The target is a death-on-curing family protein from Bacillota.

Target sequence: MTRYLTPEEIIAINLQVIREFSPNEQAGVRAPELLDSALNRPRQSVFGQDAYPTIYDKAAALFESLVQNHPFHNANKRTAFLALLQFLSYNGYTFMMEPKQAEDFVVDVVNHKYAFEEIVGALRRHAGRR

Starting nanobody, numbered sequentially along the chain: QVQLQESGGGLVQAGGSLRLSCAASAALFSTSHMGWYRQAPGKERAAAAAATTGGRTLAADSVKGRFTISRDNAKNTVYLQMNSLKPEDTAVYYCAAERVRNPGEIYWGQGTQVTVSS

Co-folded model of the target and the binder:
């Protein structure tokens, strides 16, 4: 059974990130519809089939949507990355990537440098079952 | 009213290619996952390929590597490129639209015949 993040959990991540790394920036949701869209994307069905059947597919869908939808006032990239890690952890996976490599990965996804399937591939290479 | 219109079916020899098109109303297209189903003689209608509103594509195992679905959002049109066709691909092909907000609410086209001769 897949454990999904709740809106409350992702908002808590954003507040924590702002408090810790950029306390003078406005925290919280800028666009509730875009947050809702990102959180529900991993759950989508397509003609009765799971559109994102693996944990890697679901994690990639969540991460890409959070990064690209910009649902928060600030700290969208850090929030999206920590949400990715939390989603993987809830579902029995550990993500391991060198910090600089992780920063470049996030920036490249923001800049549309990866097709969706390439994001999935990166997660398969860097996330393993615990 | 007709909200989905298929075109591009016909007779083709084995090994050949066809491209099916399905034009949809803008309202239906922008709010729906798009797909192609097929019904071979004596068989139940079965999914062949699907494309989410977000651009993810899915294909049945029997057609993977041979059929490619694509959507052109500017033209409200979905395509099925069918390559390396086999006689067993002979079927009526239906365009389908499933509303994202109403899973299970599916609109169907009238179908287009594809016949693959040996």
């Amino acid at each position: 059974m897949t454990r999904y993040l709740t809106p409350e959990e992702i908002i808590a991540i954003n507040l924590q990130v702002i408090r810790e790394f950029s306390p003078n920036e406005q925290a919280g949701v800028r666009a509730p519809e875009l947050l809702d869209s990102a959180l529900n994307r991993p759950r989508q069905s397509v003609f009765g089939q799971d559109a994102y059947p693996t944990i890697y597919d679901k994690a990639a869908a969540l991460f890409e949507s959070l990064v690209q939808n910009h649902p928060f006032h600030n700290a969208n990239k850090r929030t999206a990355f920590l949400a990715l890690l939390q989603f993987l952890s809830y579902n029995g996976y550990t993500f391991m990537m060198e910090p600089k490599q992780a920063e470049d990965f996030v920036v490249d996804v923001v800049n549309h440098k990866y097709a969706f399937e390439e994001i999935v591939g990166a997660l398969r290479r860097h996330a393993g079952r615990r | 009213q007709v909200q989905l219109q298929e075109s591009g079916g016909g007779l083709v020899q084995a090994g050949g290619s066809l491209r099916l098109s399905c034009a949809a109303s803008a309202a239906l297209f922008s709010t729906s996952h798009m797909g192609w189903y097929r019904q071979a003689p004596g068989k139940e209608r079965a999914a062949a390929a699907a494309a989410t509103t977000g651009g993810r594509t899915l294909a049945a195992d029997s057609v993977k590597g041979r059929f490619t679905i694509s959507r052109d959002n500017a033209k409200n049109t979905v395509y099925l490129q069918m390559n390396s066709l086999k006689p067993e691909d002979t079927a009526v092909y239906y365009c389908a639209a499933e509303r994202v907000r109403n899973p299970g609410e599916i609109y169907w086209g009238q179908g287009t015949q594809v016949t693959v001769s040996s």

None of these binders has been made or tested, so every structure and every effect on binding is a prediction.

The first design combines Ala96Thr and Pro103Ile in CDR3. The starting nanobody has no reliably modelled position on the target, so neither original residue has known partners. Computed binding goes down. The variant does not settle into a pose either, leaving no contacts to explain the drop.

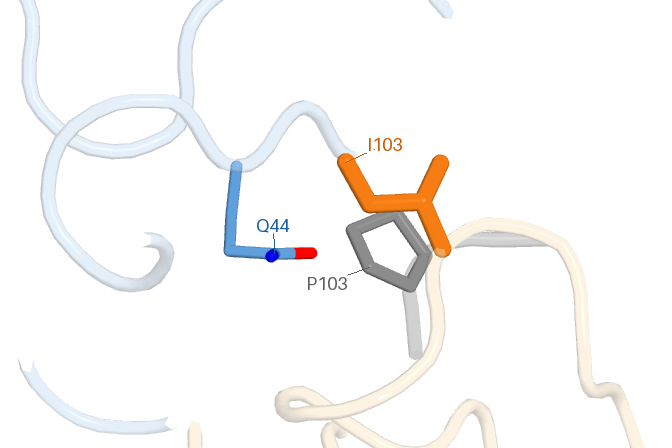
Pro103Ile near target Gln44, with the old binder laid onto the new pose; in the close-ups the old side chain is gray, the new one orange and target residues blue. Here and below, any dashes link polar atoms that lie close in one sampled model; only those that persist from model to model count as bonds in the text.

Next come Leu58Asn in CDR2 and Ile106Val in CDR3, again at positions without assignable contacts. The pair is computed to be unfavorable. Both mutations remove hydrophobic surface, but with the docking still uncertain, I cannot say whether that matters.

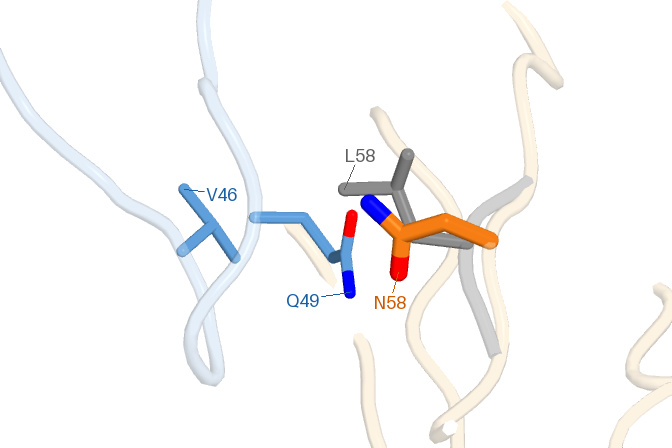
Leu58Asn with target Val46 and Gln49, the old binder laid onto the new pose.

Leu58Phe in CDR2 and Val100Ala in CDR3 are also made on the starting sequence, where neither residue can be placed against the target. This design is predicted to improve binding and becomes the current lead. There is now an interpretable pose, in which Phe58 rests against Ala51 in a target loop, while Ala100 makes no consistent contact. The broad aromatic ring may give that loop a better surface to lie on, although the two mutations cannot be separated here.

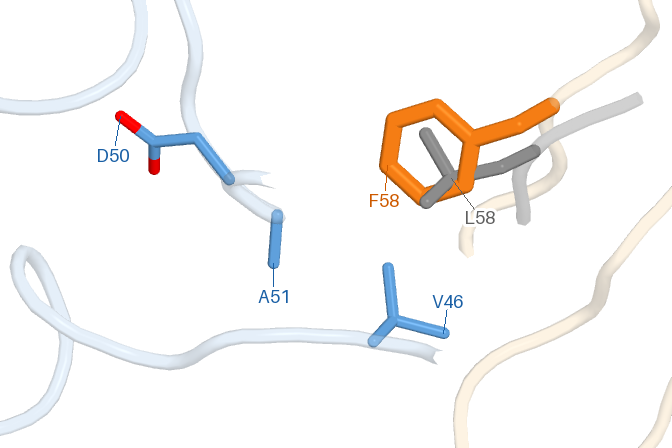
Leu58Phe beside target Val46, Asp50 and Ala51.

His33Tyr changes a CDR1 residue that hydrogen-bonds to the backbone of target Ser45 and lies against target Val46. Predicted affinity is much higher, and the tyrosine is carried into the current lead. Tyr33 gives up the hydrogen bond but packs along the target's Gln44, Ser45 and Val46, and the whole nanobody shifts. Its framework Ala47 meets target Phe47, and its Thr52 leaves target Val46 to pack against and hydrogen-bond with target Tyr52. Packing between binder Arg56 and target Asp57 is lost, as is that between binder Ala96 and target Phe47. A larger, more hydrophobic side chain probably suits this loop better, with some of the benefit coming from the new seating.

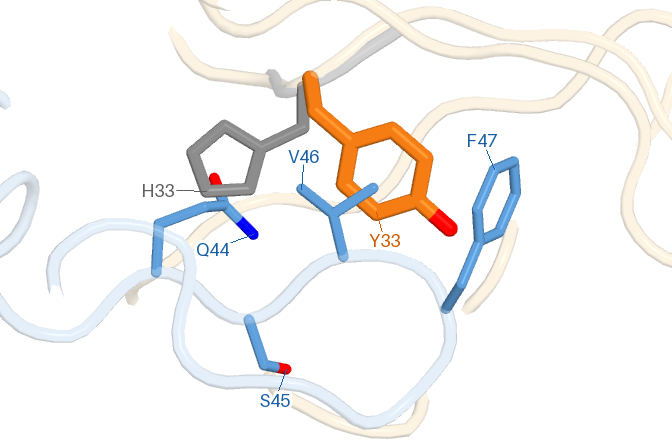
His33Tyr against target Gln44, Ser45, Val46 and Phe47, the old binder laid onto the new pose.

Phe58Leu restores the original CDR2 residue, replacing a ring that now touches the target's Val46, Phe47 and Ala51. Computed binding goes down sharply, and the pose becomes unreliable. This single mutation shows that Phe58 matters in its own right. Leucine is hydrophobic too, so the likely requirement is the reach and flat face of the ring, which can span three nonpolar residues.

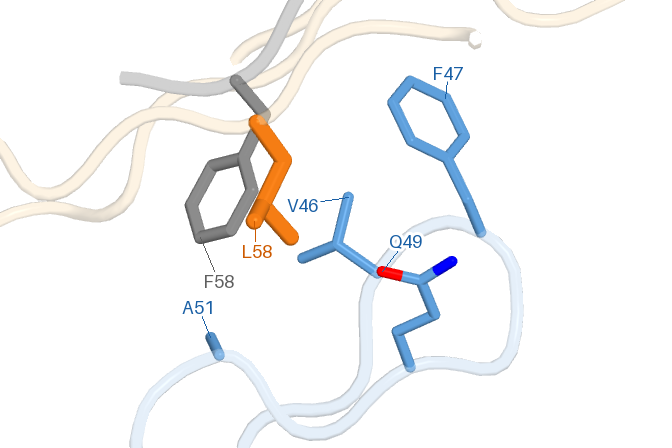
Phe58Leu with target Val46, Phe47, Gln49 and Ala51.

The following design pairs Gly54Asp in CDR2 with Arg101Asp in CDR3. Gly54 only grazes the target's Arg41, Glu64 and Phe116, while Arg101 lies against target Asp36 and Asn40 and forms a salt bridge with Asp36. Together the mutations are computed to be strongly unfavorable, and no dependable pose remains. An aspartate at 54 may be crowded where glycine fits, and would bring its charge near target Glu64. The salt bridge from 101 is also given up, but the loss cannot be assigned to either site.

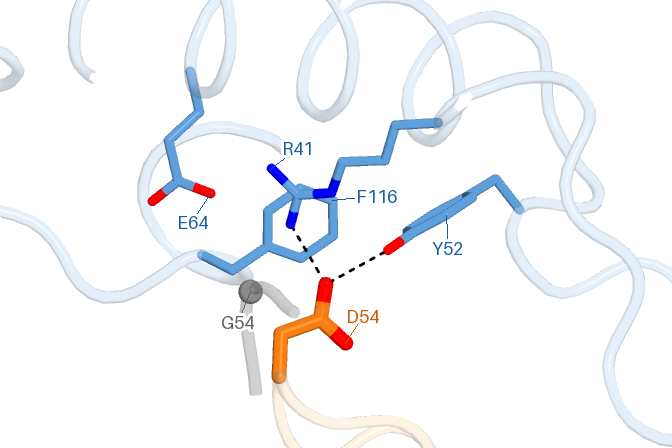
Gly54Asp among target Arg41, Tyr52, Glu64 and Phe116.

Tyr33Asp replaces the CDR1 ring that covers target Gln44, Ser45 and Val46. Predicted affinity is far lower, and the nanobody can no longer be placed with confidence. A short carboxylate offers little to a valine and is costly to remove from water, which probably makes it a poor match here.

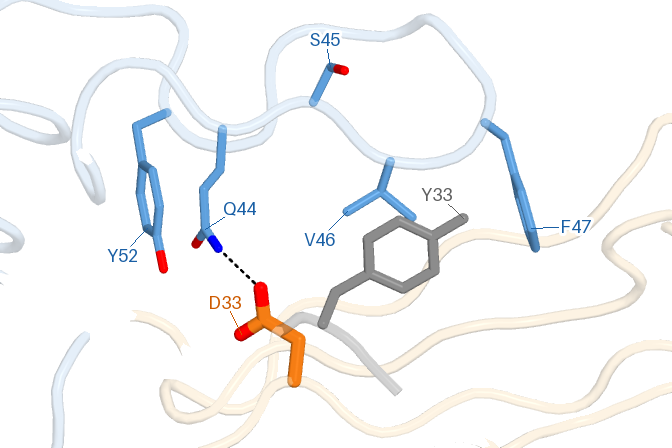
Tyr33Asp with target residues Gln44 to Phe47 and Tyr52.

Arg56Asn in CDR2 is combined with Ala100Glu in CDR3. In the current lead, Arg56 hydrogen-bonds to the backbone of target Ala51 and forms salt bridges with target Asp57 and Glu117, and Ala100 sits against target Asn40 and Gln44. The combination is predicted to impair binding severely, and the pose loses definition. Asparagine has neither the charge nor the length to take over arginine's role, and glutamate may be too bulky for the space alanine occupies. Either could be responsible.

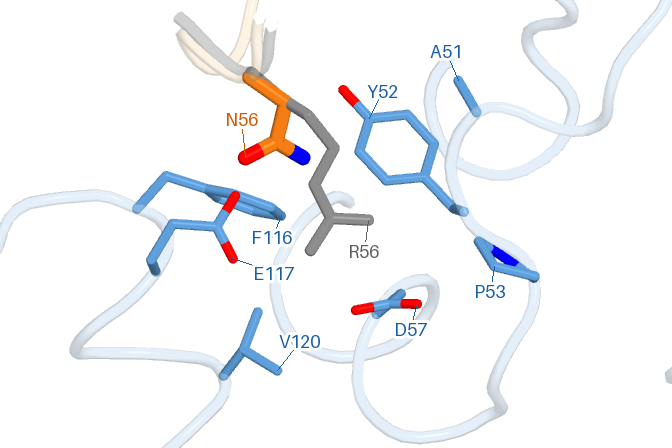
Arg56Asn on the earlier design's pose, with target residues including Ala51, Asp57 and Glu117.

Thr52Ile and Arg101Val put branched hydrophobic residues into CDR2 and CDR3. Thr52 packs against and hydrogen-bonds with target Tyr52, and Arg101 has its salt bridge to target Asp36. Computed binding goes down. Ile52 still touches the tyrosine, and Val101 still touches target Asp36 and Asn40, but both polar interactions are gone. Binder Thr53 gains backbone hydrogen bonds to target Arg41 and Tyr52 and packs against Arg41, while binder Tyr33 loses target Ser45. Nonpolar groups may sit poorly beside these polar partners, though the mixed gains and losses identify no single cause.

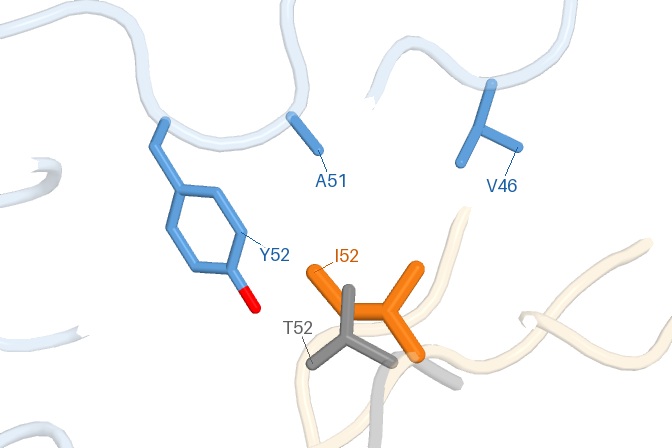
Thr52Ile beside target Val46, Ala51 and Tyr52.

Thr31Gln in CDR1 and Gly54Trp in CDR2 enlarge two residues that only brush the target, Thr31 at Ser37 and Gln44, and Gly54 at Arg41, Glu64 and Phe116. Predicted affinity is much lower, with no trustworthy pose. Light contact need not mean spare room: I suspect the indole cannot fit where the glycine sits, although Gln31 may contribute.

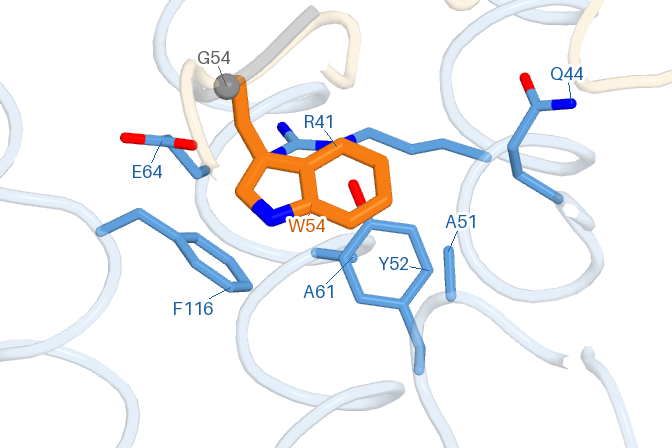
Gly54Trp on the earlier design's pose, with target residues including Arg41, Tyr52, Glu64 and Phe116.

Another design joins Tyr33Asp with Thr52Gly, changing the CDR1 contact with target Gln44 to Val46 and the CDR2 contact with target Tyr52. It is computed to be highly unfavorable and has no settled pose. Asp33 did as much alone, so we learn little about glycine at 52, except that it offers no rescue.

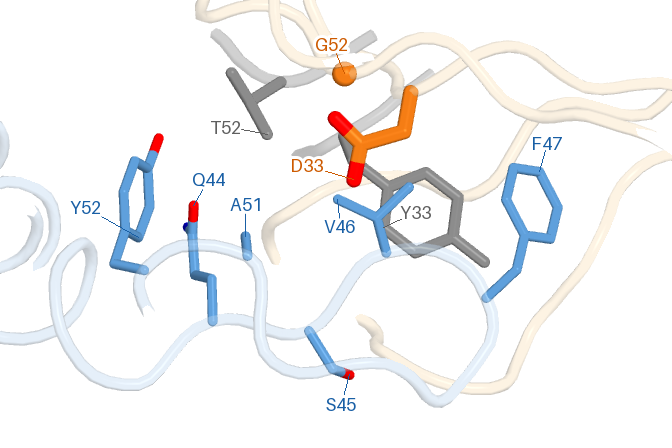
Tyr33Asp and Thr52Gly with target Gln44 to Phe47, Ala51 and Tyr52.

Gly54Arg changes only the CDR2 glycine that skims target Arg41, Glu64 and Phe116. Computed binding goes down steeply. Arg54 presses against target Arg41, bringing two positive charges together, and the nanobody shifts. Binder Ala96 and Glu98 pick up target Phe47, but binder Ala47 loses it, and Tyr33 comes away from target Gln44 and Ser45. Repulsion probably contributes. Since designs with acidic, aromatic and basic residues at 54 all fare badly, the simplest shared explanation is lack of room, or a loop shape that needs glycine.

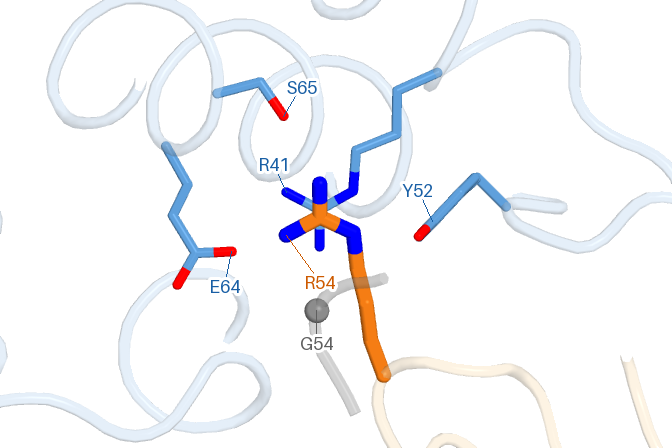
Gly54Arg among target Arg41, Tyr52, Glu64 and Ser65.

Ser30His alters a CDR1 residue in glancing contact with target Ser37. Predicted affinity is essentially unchanged, and the current lead stays as it is. His30 makes the same marginal contact, suggesting a position on the rim where a larger side chain can point into solvent.

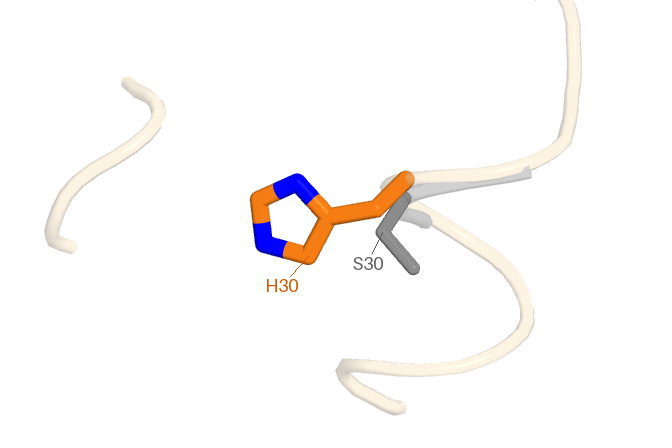
Ser30His, with no target residue close enough to be drawn.

Tyr33Leu in CDR1 comes together with Arg101Glu in CDR3. The tyrosine spans target Gln44 to Val46, and the arginine touches target Asn40 and pairs with Asp36. The design is predicted to improve binding, and both mutations enter the current lead. Leu33 keeps only target Val46, a natural partner for an aliphatic side chain. Glu101 lies against the target's Glu33, Asp36 and Ser37, with its charge close to that of Glu33. Binder Thr31 and Ala100 now pack against target Ser37, and binder Thr53 hydrogen-bonds to target Arg41. Meanwhile binder Tyr37 loses target Phe47, Ala100 stops packing against target Asn40, and Thr52 loses its hydrogen bond.

Trading a salt bridge for neighboring like charges does not explain a gain. The new contacts along the target helix may outweigh the cost, but neither mutation can take the credit alone. Evidently the bridge from 101 and the hydrogen bond from 52 are both dispensable in this setting.

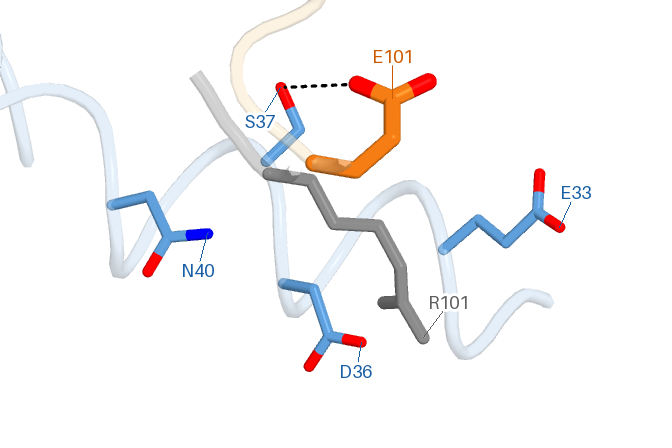
Arg101Glu with target Glu33, Asp36, Ser37 and Asn40, the old binder laid onto the new pose.

Arg56Asp reverses the charge of the CDR2 residue that engages the backbone of target Ala51 and the carboxylates of target Asp57 and Glu117. The mutation is computed to be very unfavorable, and the docking becomes uncertain. Aspartate would face two acids and cannot donate the hydrogen bond to the backbone. Together with the earlier Asn56 design, this argues for a long, positively charged side chain.

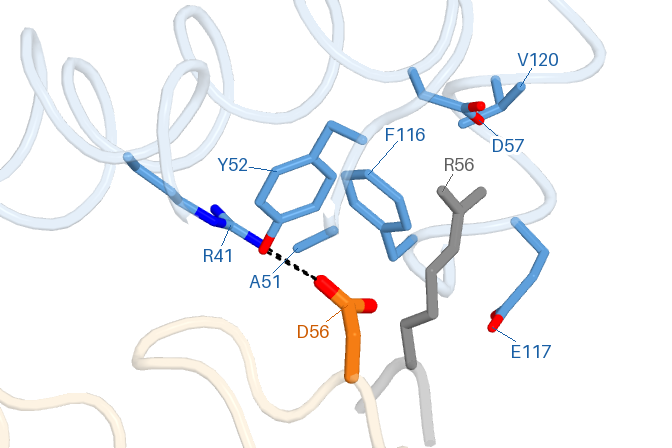
Arg56Asp with target residues including Ala51, Asp57 and Glu117.

Leu33His returns the starting residue to CDR1, where leucine rests on target Val46. Predicted affinity is far lower. His33 still reaches the valine, but the pose moves: binder Tyr37, Ala96 and Glu98 engage target Phe47, while binder Ala47 lets go of it. The contact from Thr31 to target Ser37 and the hydrogen bond from Thr53 to target Arg41 also disappear. With tyrosine and leucine each outperforming histidine, and aspartate doing poorly, position 33 seems to need hydrophobic bulk that seats the rest of the nanobody.

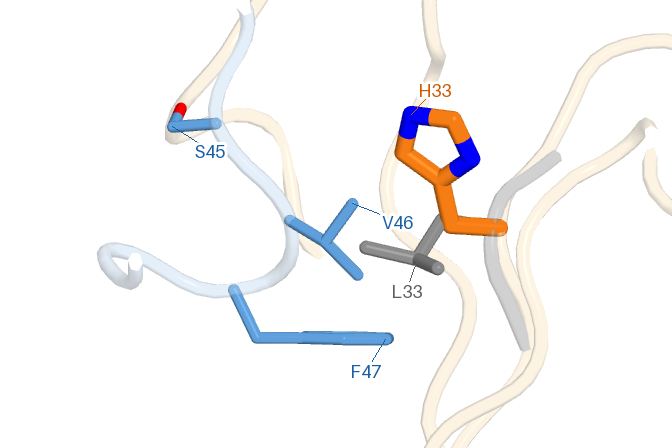
Leu33His beside target Ser45, Val46 and Phe47, the old binder laid onto the new pose.

The best design overall carries His33Leu, Leu58Phe, Val100Ala and Arg101Glu relative to the start. Its predicted affinity is much higher than the starting nanobody's, and its interface is modelled with confidence.

Final sequence: QVQLQESGGGLVQAGGSLRLSCAASAALFSTSLMGWYRQAPGKERAAAAAATTGGRTFAADSVKGRFTISRDNAKNTVYLQMNSLKPEDTAVYYCAAERAENPGEIYWGQGTQVTVSS

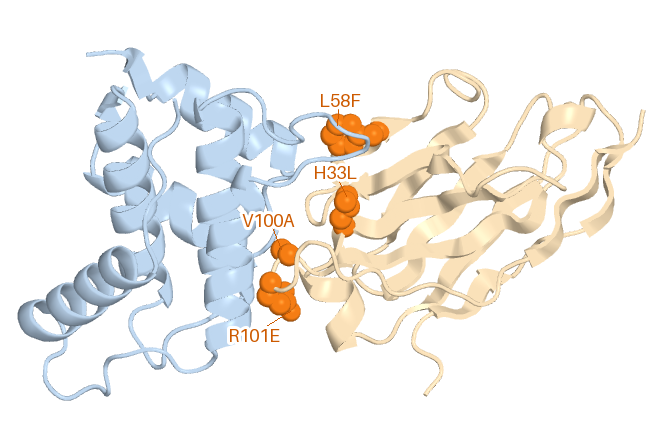
The final complex, with the target pale blue, the binder pale orange and the side chains that differ from the start as orange spheres.

The predictions favor a binder that covers the target's Val46, Phe47 and Ala51 with nonpolar surface. That means phenylalanine at binder position 58 and leucine or tyrosine at 33, with binder Ala47 and Ala50 lying against target Phe47. They also favor arginine at 56, reaching target Asp57 and Glu117, and glycine at 54. On either side of that glycine, Thr52 packs against target Tyr52 and Thr53 hydrogen-bonds to target Arg41.

Along the target helix, binder Thr31 and Ala100 meet Ser37, Ala100 makes a backbone hydrogen bond to Asn40, and binder Arg99 pairs with target Glu33, although these roles are not tested individually. The preferred charge at 101 remains unresolved, and position 30 tolerates histidine. The choices to avoid on this evidence are histidine or aspartate at 33, leucine at 58, a larger residue at 54, and a short or acidic side chain at 56.